User: A tryptophan sits on a helix of my target, an acetyltransferase from Kurthia, facing a 69-residue minibinder.

Target: MFHLQTKRLRFRNYTNADFYFLKGLLQSKDMMRYIGDGQTRNDAEVEQFLSWIYTHYREDEHTGLKIIENRKTGEPMGHAGIVPQVMNGQKQFEIGYWVAKAYWGQGFATEAAEAMKDYAEQEMHLTNLIALIQPGNKASMRIAETIGMHLDKTEMLNGQEVHVFTTKA

Starting binder: NLKELIERFQKAKEEIEKRVYREFLEELPNSDDPEEVLEEYRERYDEELEELEKEFGEEFAEFFGFYNS

In silico complex, binder last:
């Protein structure tokens, strides 16, 4: 199976064995603060999140959130991926990048985001990517800018204001 | 809300399971190849589940996606 790799990271698909890792991310108030309604998730909701990721893998092996591992130790550190979206009847591809709090401040999120952007352009042949970022999440916006994305517009999605970053000129 | 969405999805999934299983049991006695019948109904279940997942996937994205950063 192909895994995307960087200097420090290896990407791989989620499986059911990763349930408790995902649960740890989705039960963190700090992680969830800028995700959807800001609420942490119970076991049933974590199971549904994992199933939702699997639907992406079945549709297109290049898509869906992938676990980010430390390349040397195999320790899971977060996840990143290209997530299909439909906005205003148009198919879009969202780049997502999450690094667990223990690994913040070391450039891992930027490294993962840049690798996923390159993968989407080179392997998936995508000409446009978006990132959907809530206004208070300045760290995520800085990462988007660092990898070459720019603010396109602001949208209201499910009653939540989000900034739409894009690679499109 | 997410709880209600999950309940709606699970109910719809259960209806597919019940119907496909019932149809399998009706077909099985009429077949000379039970393994082929099992595979056919397994594939049918998988196909119907995929369609249901596509229908619900945009709604789940409201809670799980759009903000992953």
């Amino acid at each position: 199976m192909f895994h995307l790799q960087t200097k420090r990271l290896r990407f791989r698909n989620y499986t059911n064995a990763d349930f408790y890792f995902l649960k740890g991310l989705l039960q963190s108030k700090d992680m969830m603060r800028y995700i959807g309604d800001g609420q942490t998730r119970n076991d049933a909701e974590v199971e549904q999140f994992l199933s939702w990721i699997y639907t992406h893998y079945r549709e297109d092996e290049h898509t869906g959130l992938k676990i980010i591992e430390n390349r040397k130790t195999g320790e899971p550190m977060g996840h990143a991926g290209i997530v299909p979206q439909v906005m205003n009847g148009q198919k879009q591809f969202e780049i997502g990048y999450w690094v667990a709090k223990a690994y913040w401040g070391q450039g891992f999120a930027t490294e993962a985001a840049e690798a996923m952007k390159d993968y989407a352009e080179q392997e998936m042949h995508l000409t446009n990517l978006i990132a959907l970022i809530q206004p208070g999440n300045k760290a995520s916006m800085r990462i988007a800018e660092t990898i070459g994305m720019h603010l396109d517009k602001t949208e209201m999605l499910n009653g939540q204001e989000v900034h739409v970053f894009t690679t499109k000129a | 809300n997410l709880k209600e969405l999950i309940e709606r999805f699970q109910k719809a999934k259960e209806e597919i399971e019940k119907r496909v299983y019932r149809e399998f049991l009706e077909e099985l006695p009429n077949s000379d190849d039970p393994e082929e019948v099992l595979e056919e109904y397994r594939e049918r279940y998988d196909e119907e589940l995929e369609e249901l997942e596509k229908e619900f996937g945009e709604e789940f994205a409201e809670f799980f996606g759009f903000y992953n950063s």

What am I looking at?

Reply: That is the target's Trp52. The binder's two helices lie against its helix, while the binder's tail reaches toward neighbouring strands and loops. All structures and binding outcomes here come from evaluating computer-modelled interfaces, not from measurements.

User: The first trial swaps F9Y and F66Q. The binder's Phe9 touches the target's Gln48, and tail residue Phe66 lies against the target's Gln85, Leu132 and Leu157, its backbone bonded to Glu94. Is this an upgrade?

Reply: It is predicted to be a sideways move, so the start remains the best design so far. Tyr9 keeps the same contact, while Gln66 only grazes the target. The ring at 66 seems dispensable here.

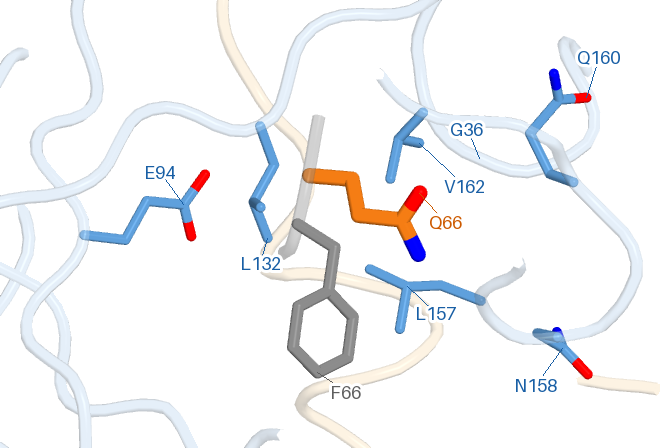
F66Q near the target's Glu94, Leu132 and Leu157, with the old side chain gray, the new one orange and target residues blue. These views use one predicted model apiece and draw its polar contacts as dashes; only those that persist from model to model count as bonds in the text.

User: Take F64I, G65T and Y67Q. On the target, Phe64 touches Gln48, Phe49 and Trp52; Gly65 skims Trp52, Gln85 and Glu94; and Tyr67 meets Ile35 and Gly36, its backbone bonded to Glu94. Does this improve, impair or maintain predicted binding?

Reply: It likely impairs predicted binding, and is dropped. No reliable placement emerges. Losing two rings may matter, but the swaps cannot be separated.

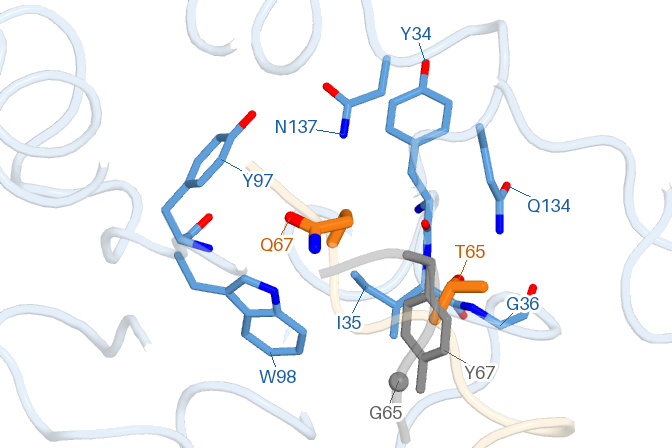
Y67Q and G65T laid onto the earlier pose, near the target's Ile35, Gly36 and Trp98.

User: Would F60Q with Y67L hurt? The binder's Phe60 rests against the target's Gln48 and Trp52, and Tyr67 is still beside its Ile35.

Reply: Yes, the pair is predicted to hurt, and is not kept. The binder's position becomes uncertain, and either swap could be responsible.

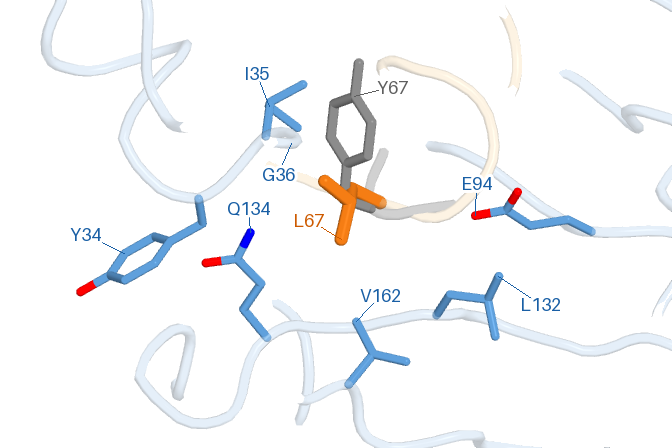
Y67L near the target's Ile35, Gly36 and Glu94.

User: On the binder's second helix, Glu53 touches the target's Thr55 and forms a salt bridge with its Arg58, while Glu58 touches its Val86. Is E53Q with E58V expected to keep, gain or lose binding?

Reply: It is expected to lose binding, so the start stands. There is no dependable pose, and nothing shows whether the missing salt bridge is to blame.

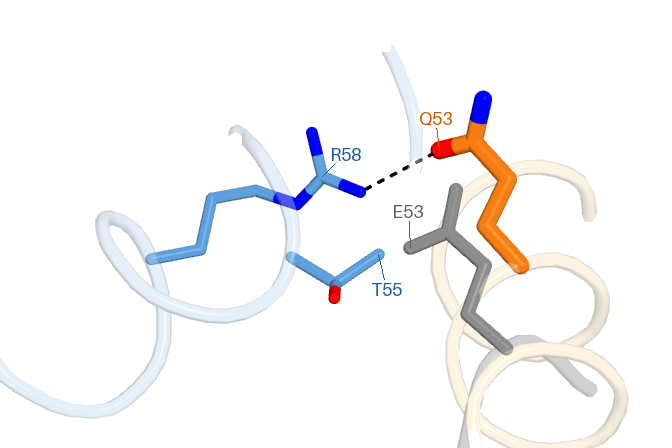
E53Q beside the target's Thr55 and Arg58.

User: F60Q alone replaces the ring against the target's Gln48 and Trp52. Is this variant predicted to bind less well?

Reply: Yes, less well in the prediction, and it is discarded. The model cannot settle on a pose. A flexible, polar glutamine probably covers the target's tryptophan less well than a ring does.

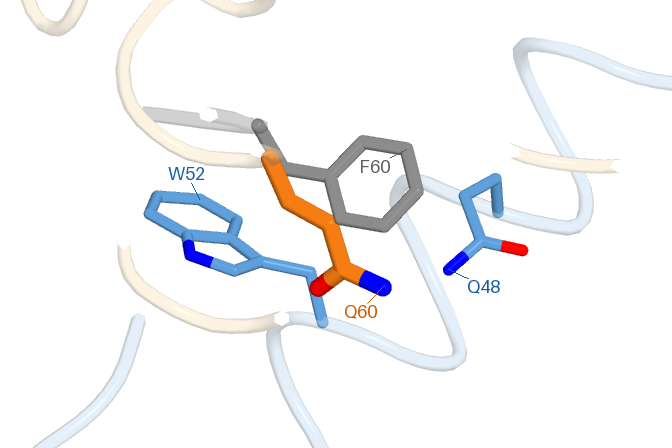
F60Q beside the target's Gln48 and Trp52.

User: Ile6, on the binder's first helix, contacts the target's Glu45 and Gln48. Does I6S improve predicted binding?

Reply: No, predicted binding declines, and the start stays. The placement is unreliable; perhaps, in this setting, small serine leaves a gap that isoleucine fills.

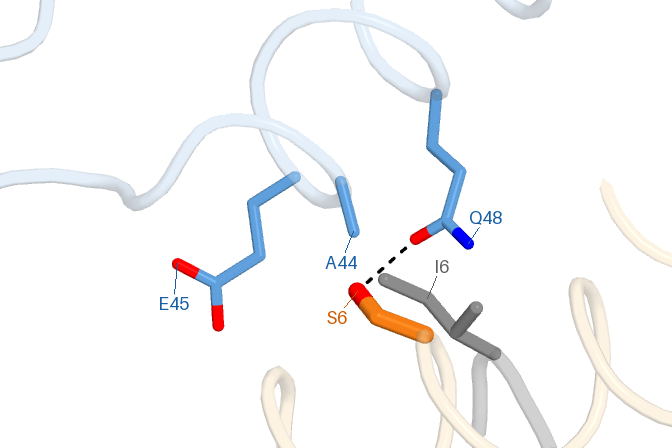
I6S near the target's Ala44, Glu45 and Gln48.

User: This trial combines I6S, F9Y and Y67L. Ile6 and Phe9 both meet the target's Gln48, and Tyr67 lies by its Ile35 and Gly36. Is it an upgrade?

Reply: Yes, a predicted upgrade, and it becomes the best design so far. Ser6 hydrogen-bonds to the target's Gln48, which Tyr9 still touches. Leu67 nestles among the target's Trp52, Leu65, Val83, Glu94 and Gly96, keeping the backbone bond to Glu94. The binder's Lys13 gains a salt bridge to the target's Glu47, though some contacts elsewhere disappear.

Leucine plausibly suits that largely hydrophobic pocket, but no single swap can take the credit. Each has appeared in a trial that brought no gain, so context evidently matters.

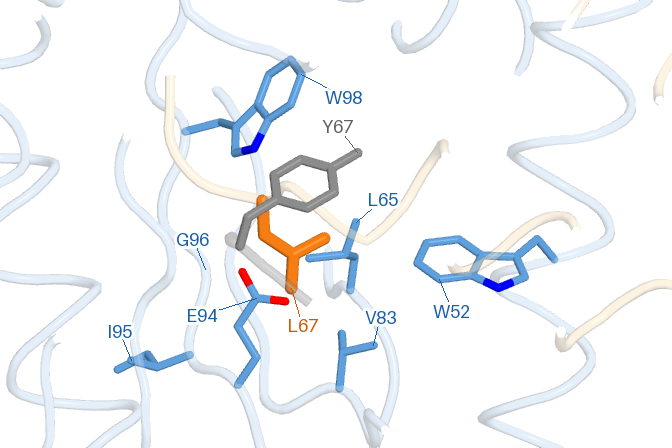
Y67L with the old binder laid onto the new pose, among the target's Trp52, Leu65, Val83 and Glu94.

User: The binder's Phe63 now touches the target's Asn158, and Phe66 its Ile35, Leu157 and Val162. What is your estimate for F63K with F66V?

Reply: Predicted binding is severely impaired, and neither swap is kept. With no credible pose, the cause stays open, although two neighbouring rings go at once.

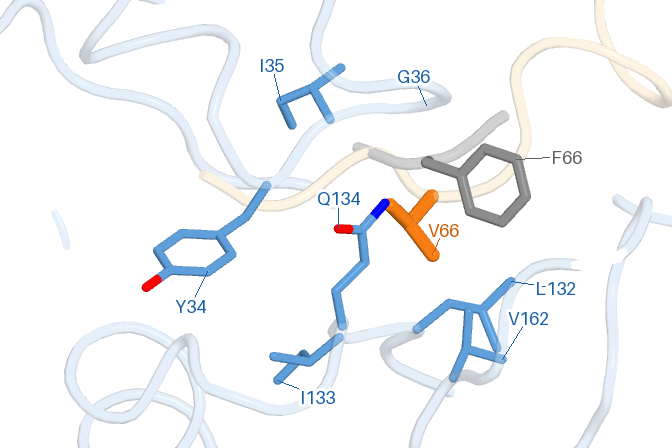
F66V near the target's Ile35, Leu132 and Val162.

User: Would F60Y, F66M and L67M hurt? Phe60 covers the target's Trp52, Phe66 touches its Leu157, and Leu67 occupies the pocket by its Val83.

Reply: Yes, badly, by the prediction, so the best design so far stands. The complex is poorly defined. These swaps look conservative, yet similar chemistry does not guarantee a similar fit.

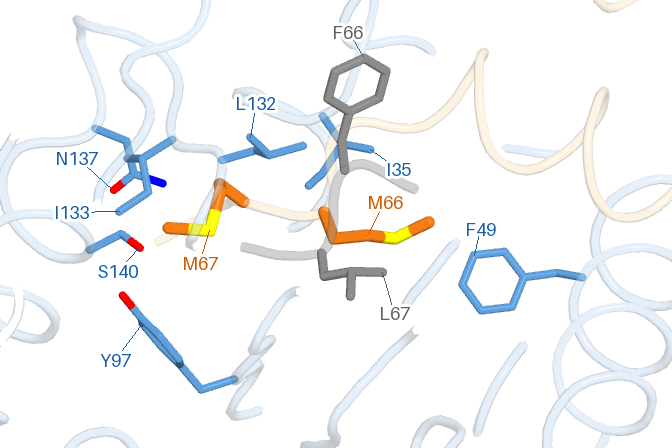
L67M and F66M laid onto the earlier pose, near the target's Ile35, Phe49 and Tyr97.

User: Is F64D expected to keep, gain or lose binding? The binder's Phe64 sits against the target's Gln48, Phe49 and Trp52.

Reply: It is expected to lose a great deal, and is set aside. No convincing pose remains. Aspartate removes the ring and brings a charge to an aromatic patch, where shedding its water is probably costly.

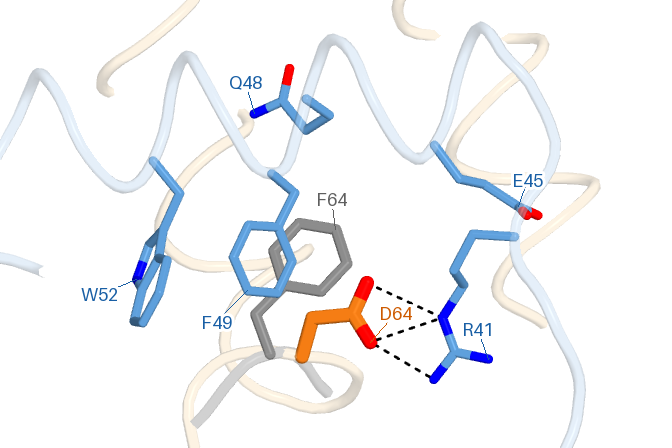
F64D beside the target's Gln48, Phe49 and Trp52.

User: Consider E50Y, E53G and F63Y. On the target, Glu50 touches Arg58, Glu53 meets Ser51 and pairs with Arg58, and Phe63 touches Asn158. Is this variant expected to bind less well?

Reply: Yes, it is predicted to bind less well and is not carried forward. Tyr50 reaches the target's Thr55, Arg58 and Glu59, hydrogen-bonding to the last, but Gly53 and Tyr63 make only faint contact. The binder's Glu62 and Gly65 lose backbone bonds to the target. Glycine may loosen the helix, offsetting the new contacts.

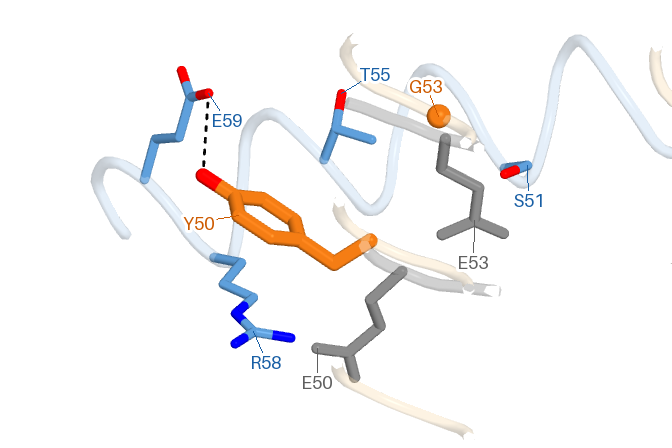
E50Y and E53G near the target's Ser51, Thr55, Arg58 and Glu59.

User: Does F60W improve on the best design so far? Phe60 still rests on the target's Gln48 and Trp52.

Reply: Yes, predicted binding improves greatly, and this is now the best design so far. Trp60 keeps both contacts, reaches the target's Ser51 and hydrogen-bonds to its Gln48. The binder's Gln10 also engages the target's Ala44 and Glu47. Tryptophan's broader ring probably covers more of the helix, while its NH offers a hydrogen bond that phenylalanine cannot.

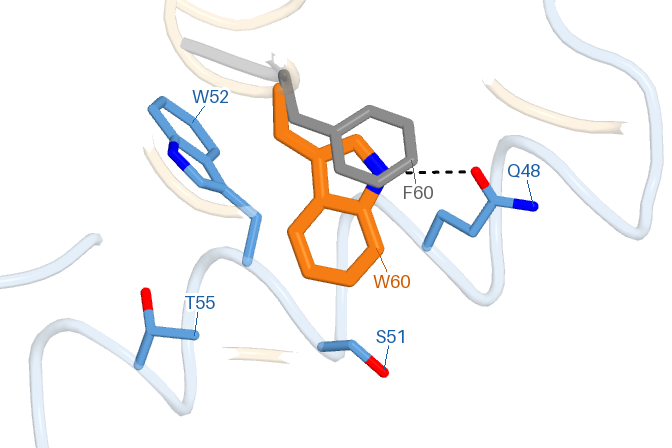
F60W beside the target's Gln48, Ser51 and Trp52.

User: Is E53A with F66Q an upgrade? Glu53 hydrogen-bonds to the target's Ser51 and pairs with its Arg58; Phe66 touches its Leu157 and Val162.

Reply: Yes, it is a computed upgrade, and both swaps join the best design so far. Ala53 hardly reaches the target, so that salt bridge is not essential here. Gln66 hydrogen-bonds to the target's Gln134 and to the backbone of its Gly36, and touches its Val162. Those bonds, absent in the first trial, may depend on the repositioned tail. Alanine also favors helices, so either swap could contribute.

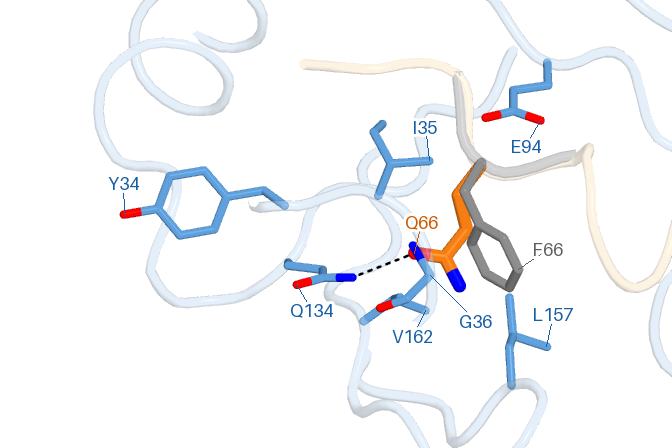
F66Q among the target's Gly36, Gln134 and Val162.

User: How does W60F affect predicted binding? The binder's Trp60 spans the target's Gln48, Ser51 and Trp52, with a hydrogen bond to Gln48.

Reply: It sharply impairs predicted binding, so tryptophan stays. Phe60 still touches the target's Gln48 and Trp52 but loses the hydrogen bond and the Ser51 contact. This reversal supports the inference that the larger ring and its donor matter.

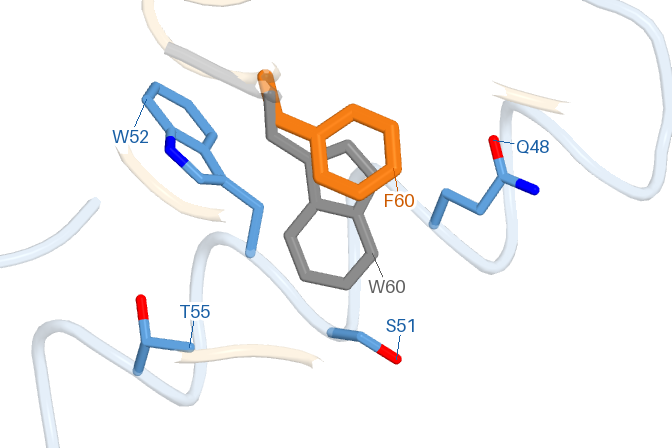
W60F beside the target's Gln48, Ser51 and Trp52.

User: Would W60M with E62R hurt? Trp60 has those same contacts, and the backbone of the binder's Glu62 bonds to the target's Asn158.

Reply: Yes, the predicted damage is large, and the pair is dropped. No trustworthy arrangement appears. Methionine lacks both ring and donor, which fits the earlier results, but the charge reversal could also contribute.

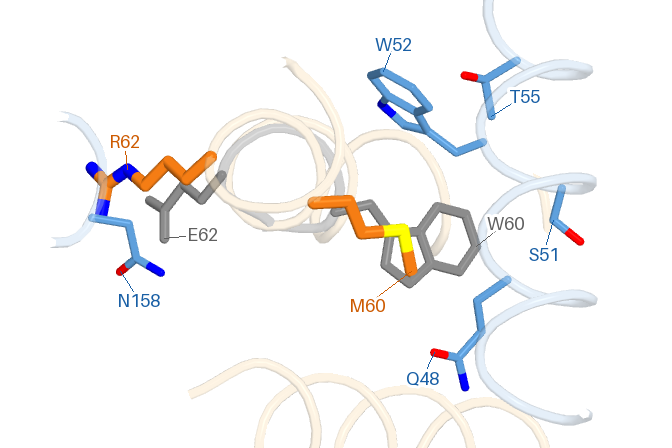
W60M and E62R near the target's Gln48, Trp52 and Asn158.

User: Take E50R, A53I and L67R. Glu50 touches the target's Arg58, Ala53 skims its Thr55 and Arg58, and Leu67 fills the pocket beside its Trp52. Is predicted binding kept, gained or lost?

Reply: Much is expected to be lost, and none of these is kept. Arg50 finds no stable contact, possibly repelled by the target's Arg58, and Ile53 only brushes the surface. Arg67 forms a salt bridge with the target's Glu94 but leaves its Leu65 and Gly96, while the binder's Gln66 loses its hydrogen bonds. A new charge pair may not repay a disturbed tail.

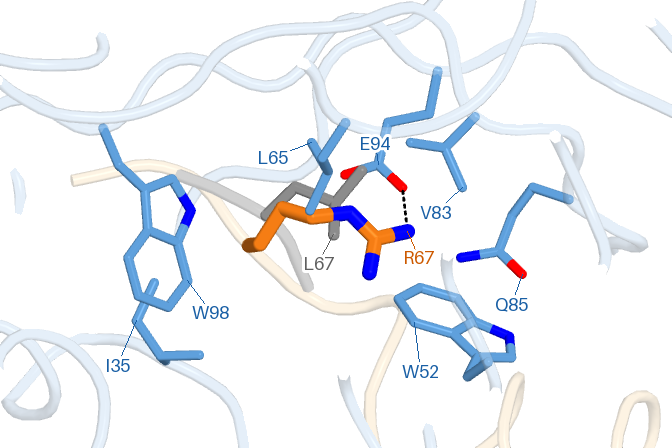
L67R among the target's Trp52, Val83, Glu94 and Trp98.

User: Is the variant with F63Q, F64A and N68H predicted to bind less well? On the target, Phe63 grazes Arg41 and Asn158, Phe64 contacts Gln48, Phe49 and Trp52, and Asn68 bonds to Asn137 and the backbone of Ile95 and Tyr97.

Reply: Yes, far less well in the prediction, so nothing is carried forward. The pose is unresolved. Losing Phe64 fits the earlier setbacks there, though histidine may also disrupt Asn68's bonds.

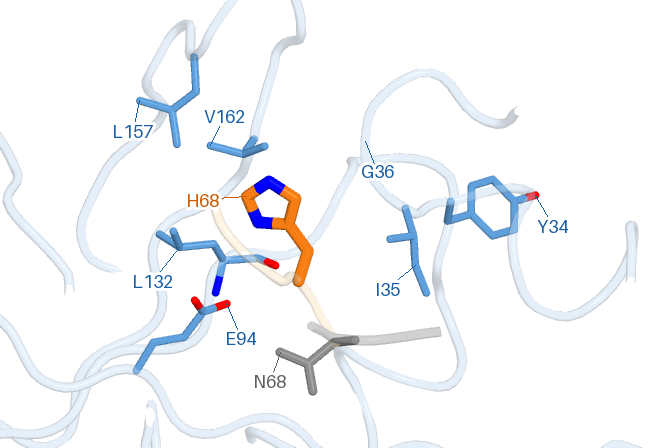
N68H with the target's Ile35, Glu94 and Leu132 drawn.

User: Which design is best overall?

Reply: The one carrying I6S, F9Y, E53A, F60W, F66Q and Y67L. It is predicted to bind far better than the start, with a confidently modelled interface.

Final binder: NLKELSERYQKAKEEIEKRVYREFLEELPNSDDPEEVLEEYRERYDEELEELAKEFGEEWAEFFGQLNS

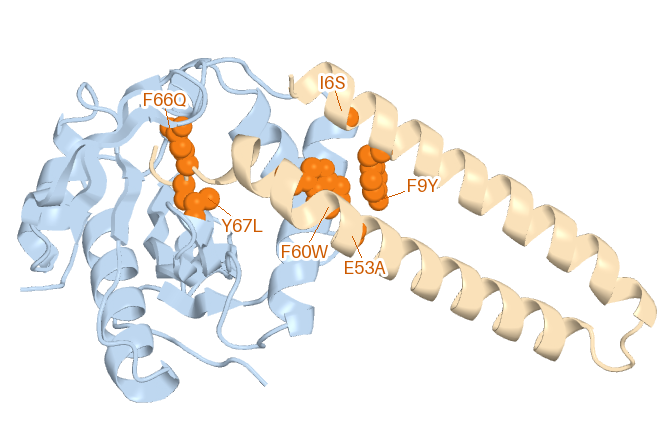
The whole final complex, target pale blue and binder pale orange, with side chains that differ from the start as orange spheres.

User: What does this target want from a binder?

Reply: The predictions favor aromatic cover around the target's Trp52. The clearest evidence is for the binder's Trp60, which also hydrogen-bonds to the target's Gln48, and for Phe64, next to the target's Phe49.

In the binder's tail, they favor hydrophobic Leu67 in the pocket by the target's Leu65 and Val83, flanked by hydrogen-bonding Gln66 and Asn68. On the first helix, Ser6 and Tyr9 meet the target's Gln48, while Gln10 and Lys13 engage its Glu47. These preferences are less certain, since they come from combined swaps or modelled contacts alone.

The predictions argue against a smaller side chain at binder position 60, a charge or lost ring at 64, and, more tentatively, arginine at 67 or glycine at 53. They also caution against judging a swap in isolation: Ser6 lowers predicted binding alone, yet belongs to the best design.